# Reading a nanobody interface on aldoketomutase

A leucine on a strand of aldoketomutase sits in the middle of our site, with charged residues nearby and a helix alongside. This enzyme is our target, and the binder is a nanobody. Every structure here is computed, and every verdict on binding comes from a prediction, with nothing measured.

Target: MKFLHSMIRVTDVEKSLHFYTELLGLKLLRKKDYPQGRFTLYYLATEEGEPEIEFTHNWDTQEYTQGNNFGHFAFQVDNIYQLCERLEEAGITILRPPRDGHMAFIKDPNGISIELLQAGDALPPSDKWRNRESVGSW

Starting binder: QVQLQESGGGLVQPGGSLRLSCAASGSDFRLLTMGWYRQVPGKERELVATIPSYGPPKFADSARGRFTISRGNAKNTVYLQMNNLKPEDTAVYYCWSKSILKGAPETWGQGTQVTVSS

In silico complex, binder last:
């Protein structure tokens, strides 16, 4: 058995692609239109051969709700402080800041929760992050 | 394969304006970062401006404040509005694109001449 992908639905394709590619560094591997069903699929991964996120863009749907069940994606990252700083500069809210130098939470443009986990040991304390309050829910 | 077709070049007096257009085909325009480079004979191509499918455009220092770049998504076209043109803006202007699809090549237009002269 091999885990291939998880799927999320997206409304603003350009914004979602920017978030996952430019901000998070994932690669867009392929895209396929299904005009008969009026949807497009996009496939993203950290590298070719790694597990993928599939975007489903239904052409006729303008909004979705999250419900109360779905959890989050998780990514291991090289430097959680640098990534969170770059995300914050790009206008992304850091919902759970990396106070411990290890873990943070954000949301994607579609309201999907994303956990960021520092590769290896937690980073040394940062004056920017160590006392930063959490906001909202994740 | 992405194909780029420029138009709008020509002769203009100093202080004048021109609007360049570049129509893109052969790929999903939503996946393309579009831009303009220019080249004076004997020199390397230099960046003028780029515009991603999402987010703010970027400009070279020589263009900032005088040029604007925009996208016409319905026509799969990028526009470069050049105002307050100076003789040093004289060059061949090339449309450029880069897809965010992994492995996709950069693509260049054939170029359009802009001449700023009295």
């Amino acid at each position: 058995m091999k885990f291939l992908h998880s799927m999320i639905r997206v409304t603003d394709v350009e914004k979602s692609l920017h978030f996952y590619t430019e901000l998070l560094g994932l690669k867009l591997l392929r895209k396929k239109d299904y005009p008969q069903g009026r949807f497009t699929l996009y496939y993203l991964a950290t590298e070719e051969g790694e597990p993928e996120i599939e975007f489903t863009h239904n052409w006729d749907t303008q909004e979705y709700t999250q419900g109360n069940n779905f959890g989050h994606f998780a990514f291991q990252v090289d430097n959680i402080y640098q990534l969170c700083e770059r995300l914050e500069e790009a206008g992304i809210t850091i919902l759970r800041p990396p106070r411990d130098g290890h873990m943070a939470f954000i949301k994607d443009p579609n309201g999907i929760s994303i956990e960021l986990l520092q590769a290896g040991d937690a980073l040394p304390p940062s004056d920017k992050w160590r006392n930063r309050e959490s906001v909202g829910s994740w | 394969q992405v194909q780029l077709q420029e138009s709008g070049g020509g002769l203009v007096q100093p202080g004048g304006s021109l609007r360049l257009s570049c129509a893109a085909s052969g790929s999903d325009f939503r996946l393309l970062t579009m831009g303009w480079y220019r080249q004076v004979p004997g020199k390397e191509r230099e960046l003028v401006a780029t515009i991603p499918s999402y987010g703010p455009p970027k400009f070279a220092d020589s263009a900032r404040g005088r040029f604007t770049i925009s996208r016409g998504n319905a026509k799969n076209t990028v526009y470069l509005q050049m105002n307050n043109l100076k003789p040093e803006d004289t060059a061949v202007y090339y449309c450029w694109s880069k897809s965010i699809l992994k492995g996709a090549p950069e693509t260049w237009g054939q170029g359009t001449q802009v001449t700023v002269s009295s």

Numbering runs sequentially along each chain, not by an antibody scheme. At the start, the binder's CDR1 loop reaches target Lys31, Glu14 and Tyr42, CDR2 lies against the helix, and CDR3 covers that leucine, target Leu28. All swaps are in the binder. Each mutant is compared with the parent sequence, the best design so far, and its swaps carry forward only if it does better.

## 1. Leu31→Trp, Ser53→Lys

Q: Should we expect Leu31→Trp with Ser53→Lys to boost binding?

A: No, expect a steep decline. In the parent sequence, binder Leu31 rests on target Leu28, and binder Ser53 grazes target Glu14. Both replacements are larger and may crowd the interface, but the mutant has no reliable modelled placement in which to check.

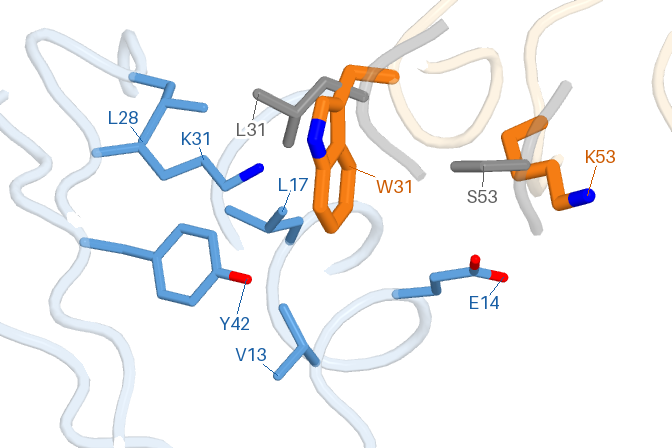
Leu31→Trp and Ser53→Lys near target Glu14, Leu28 and Lys31, with old side chains in gray, new ones in orange and target residues in blue. Dashes in these pictures mark polar contacts in a single prediction; only those that persist from model to model count as bonds in the text.

## 2. Asp28→Asn, Leu101→Thr

Q: Do Asp28→Asn and Leu101→Thr strengthen predicted binding?

A: No, it gets much weaker. Binder Asp28 forms a salt bridge with target Lys31, and binder Leu101 lies against target Leu28 and Arg30. Asparagine removes the charge and threonine offers less hydrophobic surface. Either could matter, though the mutant's position is too uncertain to tell.

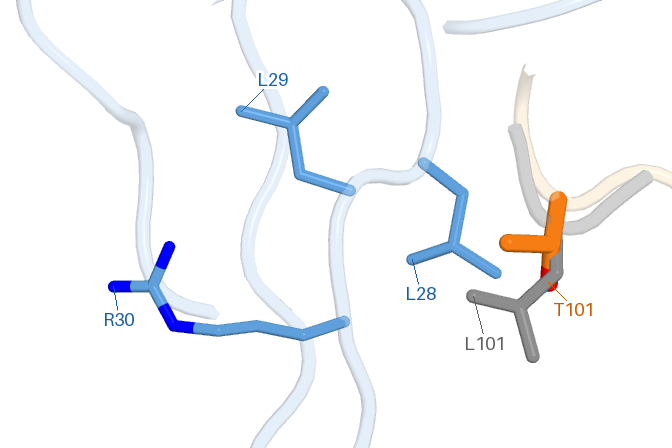
Leu101→Thr near target Leu28, Leu29 and Arg30, with the mutant laid onto the parent's pose.

## 3. Asp28→Val, Leu31→Gln, Ser53→Thr, Tyr54→Ser

Q: With Asp28→Val, Leu31→Gln, Ser53→Thr and Tyr54→Ser, does the binder gain or lose predicted affinity?

A: It loses a great deal. The swaps remove the acid facing target Lys31, put a polar group by target Leu28, and take away the ring lying along target Glu14, Lys15 and His18. No trustworthy complex emerges, so we cannot apportion blame.

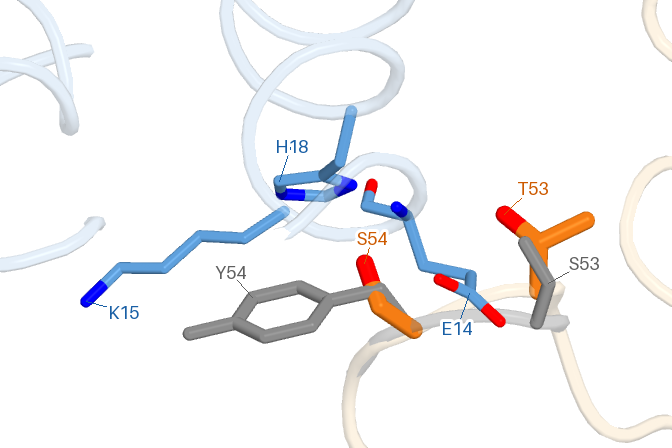
Tyr54→Ser and Ser53→Thr near target Glu14, Lys15 and His18, with the mutant laid onto the parent's pose.

## 4. Arg30→Tyr, Pro52→Gln, Tyr54→Gly, Lys102→Val

Q: Assume we introduce Arg30→Tyr, Pro52→Gln, Tyr54→Gly and Lys102→Val. Is binding predicted to drop?

A: No, it is predicted to rise, and this becomes the parent sequence. Binder Arg30 sat close to the likewise positive target Lys31. Tyrosine removes that charge, keeps the contact with target Glu14 and the hydrogen bond to target Tyr42, and also leans against Tyr42. Where proline made no steady contact, binder Gln52 meets target His18 and hydrogen-bonds to Thr21.

Binder Gly54 gives up most of the old ring's contact with the helix. Binder Val102 keeps the backbone hydrogen bond to target Leu28 and nestles against it, while leaving target Lys27. Elsewhere, binder Lys58 gains a salt bridge to target Glu22, and binder Leu31 shifts from target Leu28 to Lys31, against which binder Asp28 now keeps only its salt bridge. Less repulsion and new polar pairings plausibly help, but no single swap can take the credit.

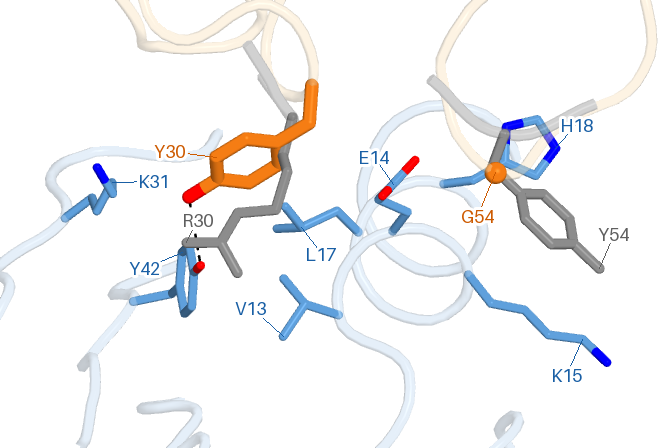
Arg30→Tyr and Tyr54→Gly near target Glu14, His18, Lys31 and Tyr42.

## 5. Leu31→Tyr, Ser53→Tyr, Gly55→Thr, Val102→Ile

Q: How would Leu31→Tyr, Ser53→Tyr, Gly55→Thr and Val102→Ile change the modelled interaction?

A: They would weaken it greatly. Every swap adds bulk, including at binder Ser53, which now hydrogen-bonds to target Glu14, and at binder Val102, against the strand. Crowding is a reasonable guess, but the prediction settles on no arrangement that could confirm it.

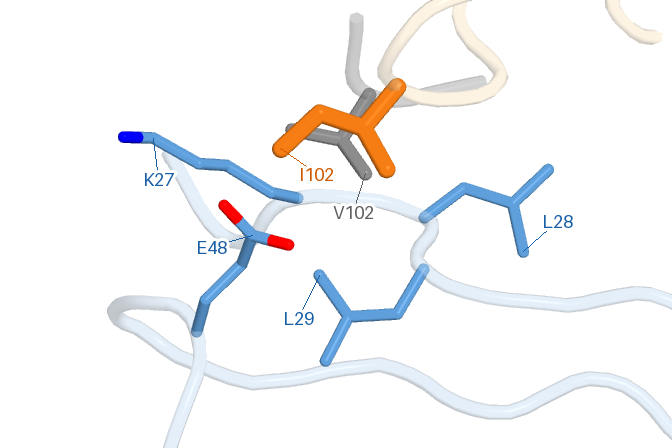
Val102→Ile near target Lys27, Leu28, Leu29 and Glu48.

## 6. Gly54→Asp, Pro56→Ile, Ile100→Thr, Leu101→Ile

Q: Should we expect a boost in binding from Gly54→Asp, Pro56→Ile, Ile100→Thr and Leu101→Ile?

A: No, expect a sharp fall. Binder Ile100 covers target Leu17 and Leu28, a greasy patch that should suit threonine less well. The new aspartate also brings negative charge toward target Glu14. Both explanations remain guesses, since the mutant cannot be placed dependably.

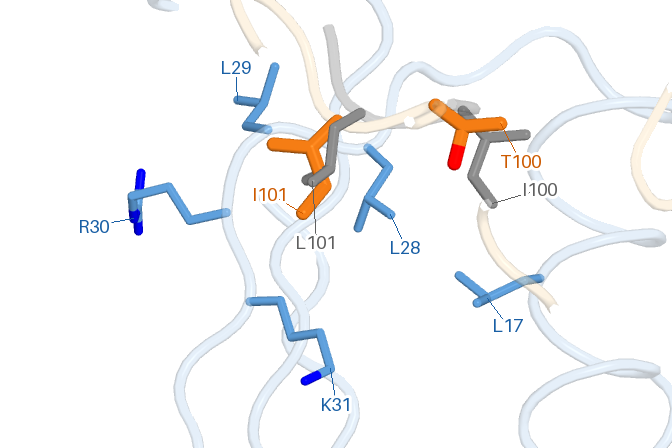
Leu101→Ile and Ile100→Thr near target Leu17, Leu28 and Arg30.

## 7. Asp28→Glu, Gln52→Glu, Gly55→Gln, Val102→Gly

Q: Is predicted binding stronger with Asp28→Glu, Gln52→Glu, Gly55→Gln and Val102→Gly?

A: No, it is far weaker. Glutamate at binder position 52 replaces the amide that bonds to target Thr21 with an acid, not far from target Glu22. Glycine at 102 strips away the side chain touching target Leu28 and Leu29. The resulting complex is too doubtful to separate these effects.

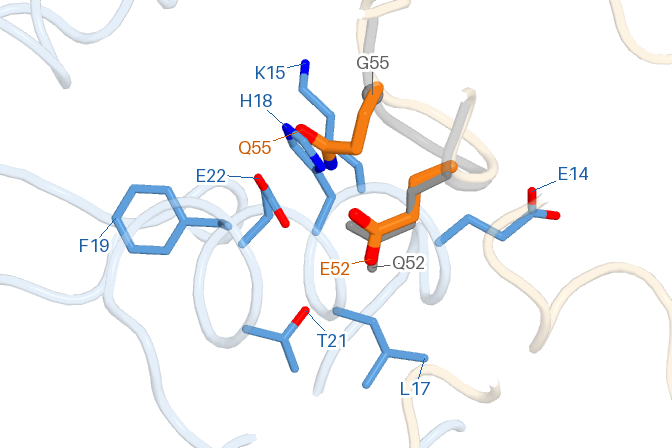
Gln52→Glu and Gly55→Gln near target His18, Thr21 and Glu22, with the mutant laid onto the parent's pose.

## 8. Ser53→Gly, Gly54→Asp, Gly55→Asp, Pro56→Tyr

Q: Does the mutant with Ser53→Gly, Gly54→Asp, Gly55→Asp and Pro56→Tyr gain or lose predicted affinity?

A: It loses heavily. Binder Tyr56 reaches target Lys15 and His18, but Gly53 lacks serine's hydrogen bond to target Glu14. Binder Asp54 makes a backbone hydrogen bond to Glu14 while putting acid beside acid, and Asp55 finds no steady partner. Binder Gln52 loses its bond to target Thr21, and binder Asp28 nears target Asp33. Repulsion and lost bonds probably outweigh the gains.

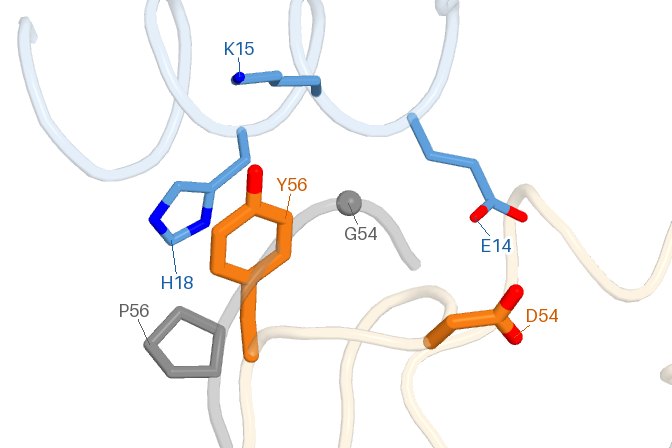
Gly54→Asp and Pro56→Tyr near target Glu14, Lys15 and His18, with the parent laid onto the new pose.

## 9. Tyr30→Val, Gln52→Ser, Ser53→Lys, Gly54→Gln

Q: Suppose we make Tyr30→Val, Gln52→Ser, Ser53→Lys and Gly54→Gln. Is binding predicted to drop?

A: Yes, by a wide margin. Binder Lys53 gains a salt bridge with target Glu14, and Gln54 lies along the helix. However, binder Val30 no longer reaches target Tyr42, and Ser52 loses target His18 and Thr21. The new salt bridge apparently cannot make up for what the shorter side chains surrender.

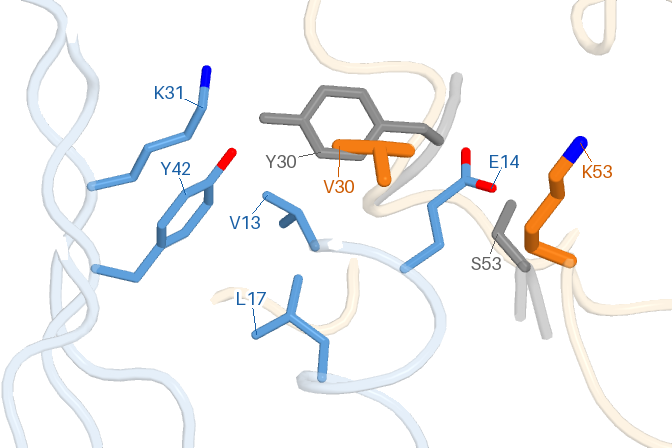
Tyr30→Val and Ser53→Lys near target Glu14, Leu17 and Tyr42.

## 10. Tyr30→Leu, Leu31→Ile, Leu101→Trp, Val102→His

Q: What would Tyr30→Leu, Leu31→Ile, Leu101→Trp and Val102→His do to the modelled interaction?

A: They would weaken it severely. Leucine at binder position 30 has no hydroxyl to offer target Tyr42, and rings replace the aliphatic CDR3 side chains over target Leu28. Poor fit is plausible, but we have no credible structure to inspect.

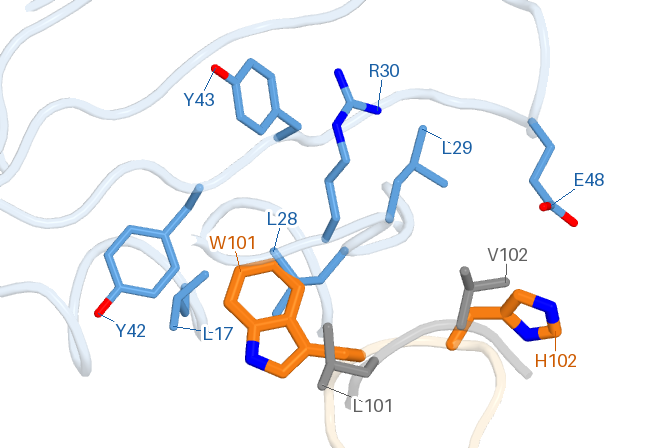
Val102→His and Leu101→Trp near target Leu28, Leu29 and Arg30, with the mutant laid onto the parent's pose.

## 11. Asp28→Glu, Thr33→Ile

Q: Should we expect Asp28→Glu with Thr33→Ile to boost binding?

A: Yes, a boost is predicted, and both swaps join the parent sequence. Binder Glu28 keeps the salt bridge to target Lys31, though it sits near the negative target Asp33. Binder position 33 makes no steady target contact before or after. The contacts do not explain the gain; longer reach or a better-supported loop are possibilities. Asp28→Glu also appears in mutant 7, so its companions matter.

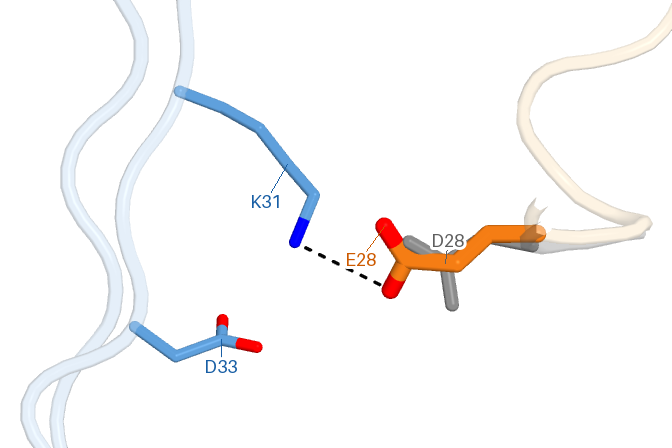
Asp28→Glu near target Lys31 and Asp33.

## 12. Tyr30→His, Ser53→Asn

Q: Do Tyr30→His and Ser53→Asn strengthen predicted binding?

A: No, it weakens substantially. Binder Asn53 hydrogen-bonds to target Glu14, which serine in the current parent merely rests against. But binder His30 only brushes target Glu14, Lys31 and Tyr42, and tyrosine's hydrogen bond is gone. The smaller ring seems the likelier cause.

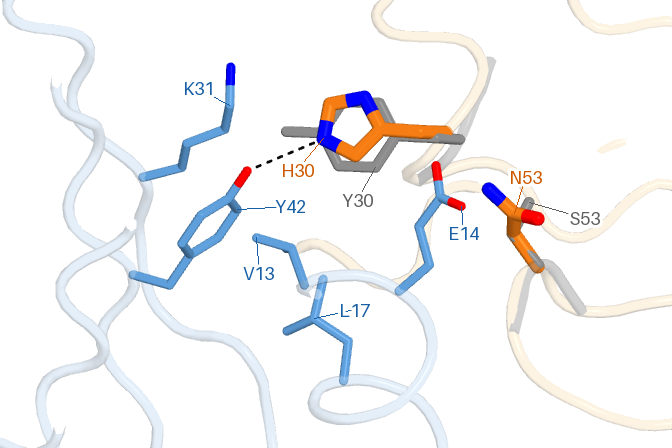
Tyr30→His and Ser53→Asn near target Glu14, Lys31 and Tyr42.

## 13. Glu28→Asp, Gln52→Lys

Q: With Glu28→Asp and Gln52→Lys, is predicted affinity gained or lost?

A: Much is lost. Binder Asp28 retains the salt bridge to target Lys31. Binder Lys52 trades target His18 and Thr21 for a salt bridge with Glu22, which binder Lys58 already serves in the parent. Binder Ile100 also slips off target Leu17. The trade looks poor, although the shorter acid may contribute.

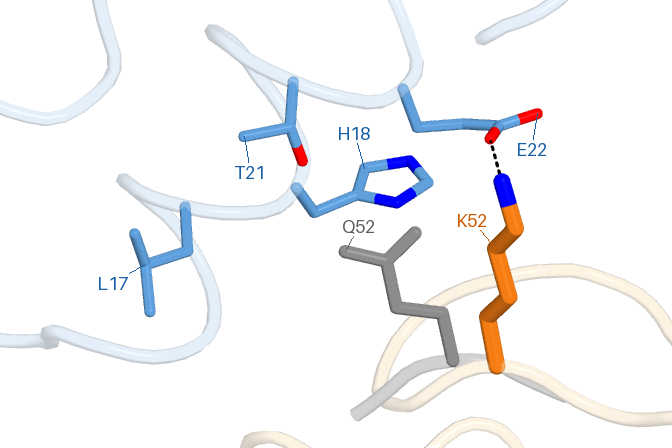
Gln52→Lys near target His18, Thr21 and Glu22.

## 14. Gly55→Tyr, Lys58→Arg

Q: Assume Gly55→Tyr and Lys58→Arg are introduced. Is binding predicted to drop?

A: Yes, it is predicted to drop steeply. Arginine preserves the positive charge that pairs with target Glu22, while tyrosine puts a large ring where binder Gly55 skims target His18. The loop may need glycine's flexibility, but the mutant's placement is too unreliable to say.

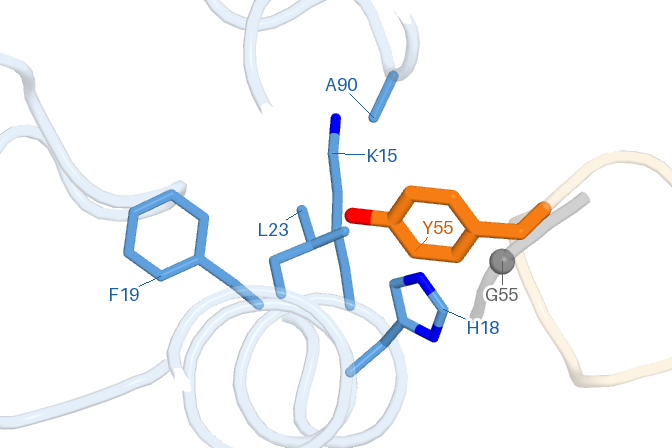
Gly55→Tyr near target Lys15, His18 and Phe19.

## 15. Tyr30→Trp, Ile100→Val

Q: How would Tyr30→Trp and Ile100→Val change the modelled interaction?

A: They would weaken it considerably. Binder Trp30 adds contact with target Val13 and Leu17, yet loses the hydrogen bond to Tyr42. Binder Val100 stays on target Leu28 but exchanges Leu17 for Thr21. Either loss could be responsible, and a larger ring is evidently no guarantee.

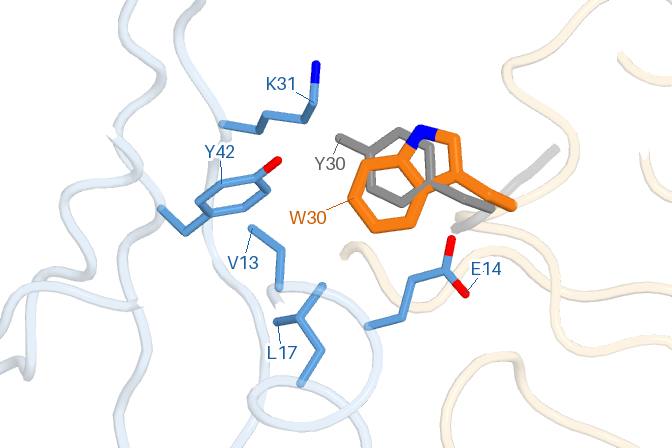
Tyr30→Trp near target Val13, Glu14, Leu17 and Tyr42.

## 16. Tyr30→Ile, Gly55→Thr

Q: Should we expect better binding from Tyr30→Ile with Gly55→Thr?

A: No, expect a large decline. Isoleucine lacks the ring and hydroxyl that meet target Tyr42, and threonine restricts the binder's backbone near target His18. With no convincing complex predicted, neither suspicion can be checked.

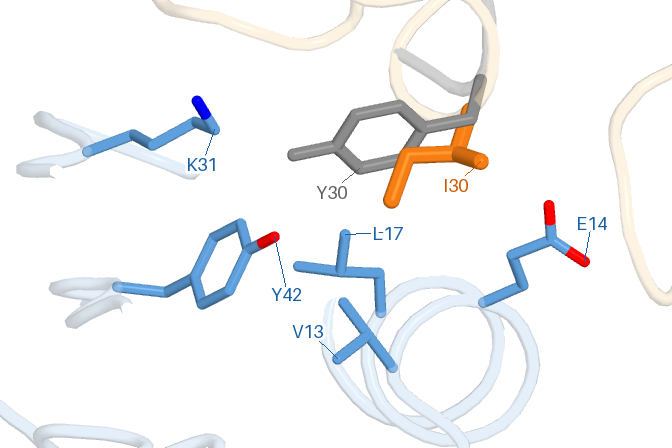
Tyr30→Ile near target Glu14, Leu17 and Tyr42.

## 17. Glu28→Asp, Gly55→Tyr

Q: Do Glu28→Asp and Gly55→Tyr strengthen predicted binding?

A: No, it becomes far weaker. Binder Asp28 keeps its salt bridge to target Lys31 and avoids target Asp33, while binder Tyr55 settles against target His18. Yet binder Gln52 loses its hydrogen bond to target Thr21. The ring may nudge CDR2 out of position, though the shorter acid could also matter.

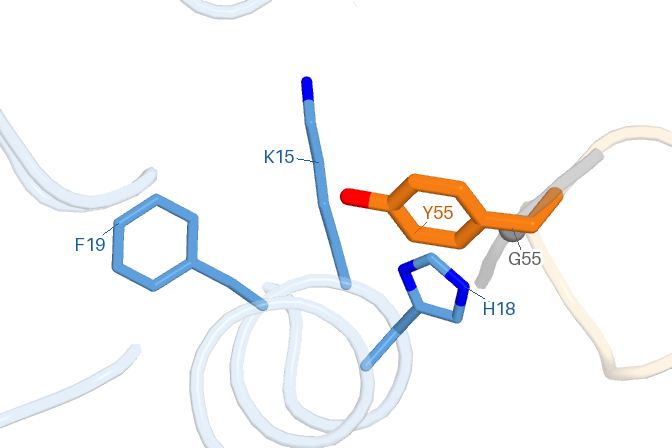
Gly55→Tyr near target Lys15, His18 and Phe19.

## What the target wants

The best design is mutant 11, carrying Asp28→Glu, Arg30→Tyr, Thr33→Ile, Pro52→Gln, Tyr54→Gly and Lys102→Val. It is predicted to bind far better than the start, with moderate confidence in the modelled interface.

Final binder: QVQLQESGGGLVQPGGSLRLSCAASGSEFYLLIMGWYRQVPGKERELVATIQSGGPPKFADSARGRFTISRGNAKNTVYLQMNNLKPEDTAVYYCWSKSILVGAPETWGQGTQVTVSS

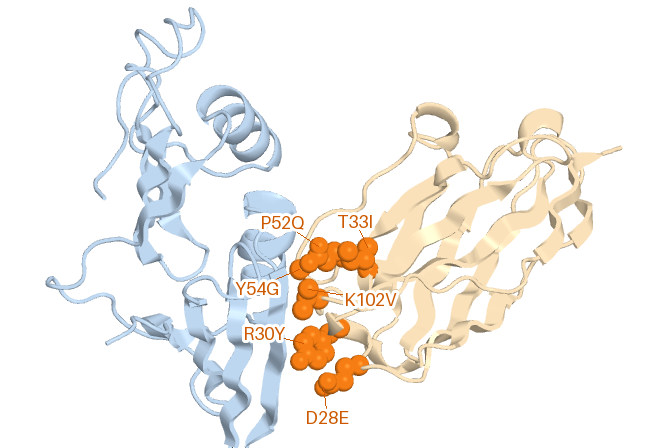
The final complex, with the target pale blue, the binder pale orange and side chains that differ from the start as orange spheres.

Because swaps always come in groups, these preferences are inferences. In CDR1, the predictions favor an acid at binder position 28 and leucine at 31, both facing target Lys31. At 30 they favor tyrosine, whose ring and hydroxyl meet target Tyr42 without bringing a positive charge. Glu28 does best alongside binder Ile33, which has no steady target contact.

In CDR2, they favor glutamine at 52 for target His18 and Thr21, small residues at 53 through 55, and lysine at 58 for target Glu22. In CDR3, they favor aliphatic side chains at 100 through 102 around target Leu28, with the backbone of 102 hydrogen-bonded to it.

The predictions argue against another acid beside target Glu14, bulk at binder position 55, and polar or aromatic replacements in that CDR3 patch. They also discourage buying a new salt bridge or extra contact at the price of the hydrogen bonds to target Tyr42 and Thr21.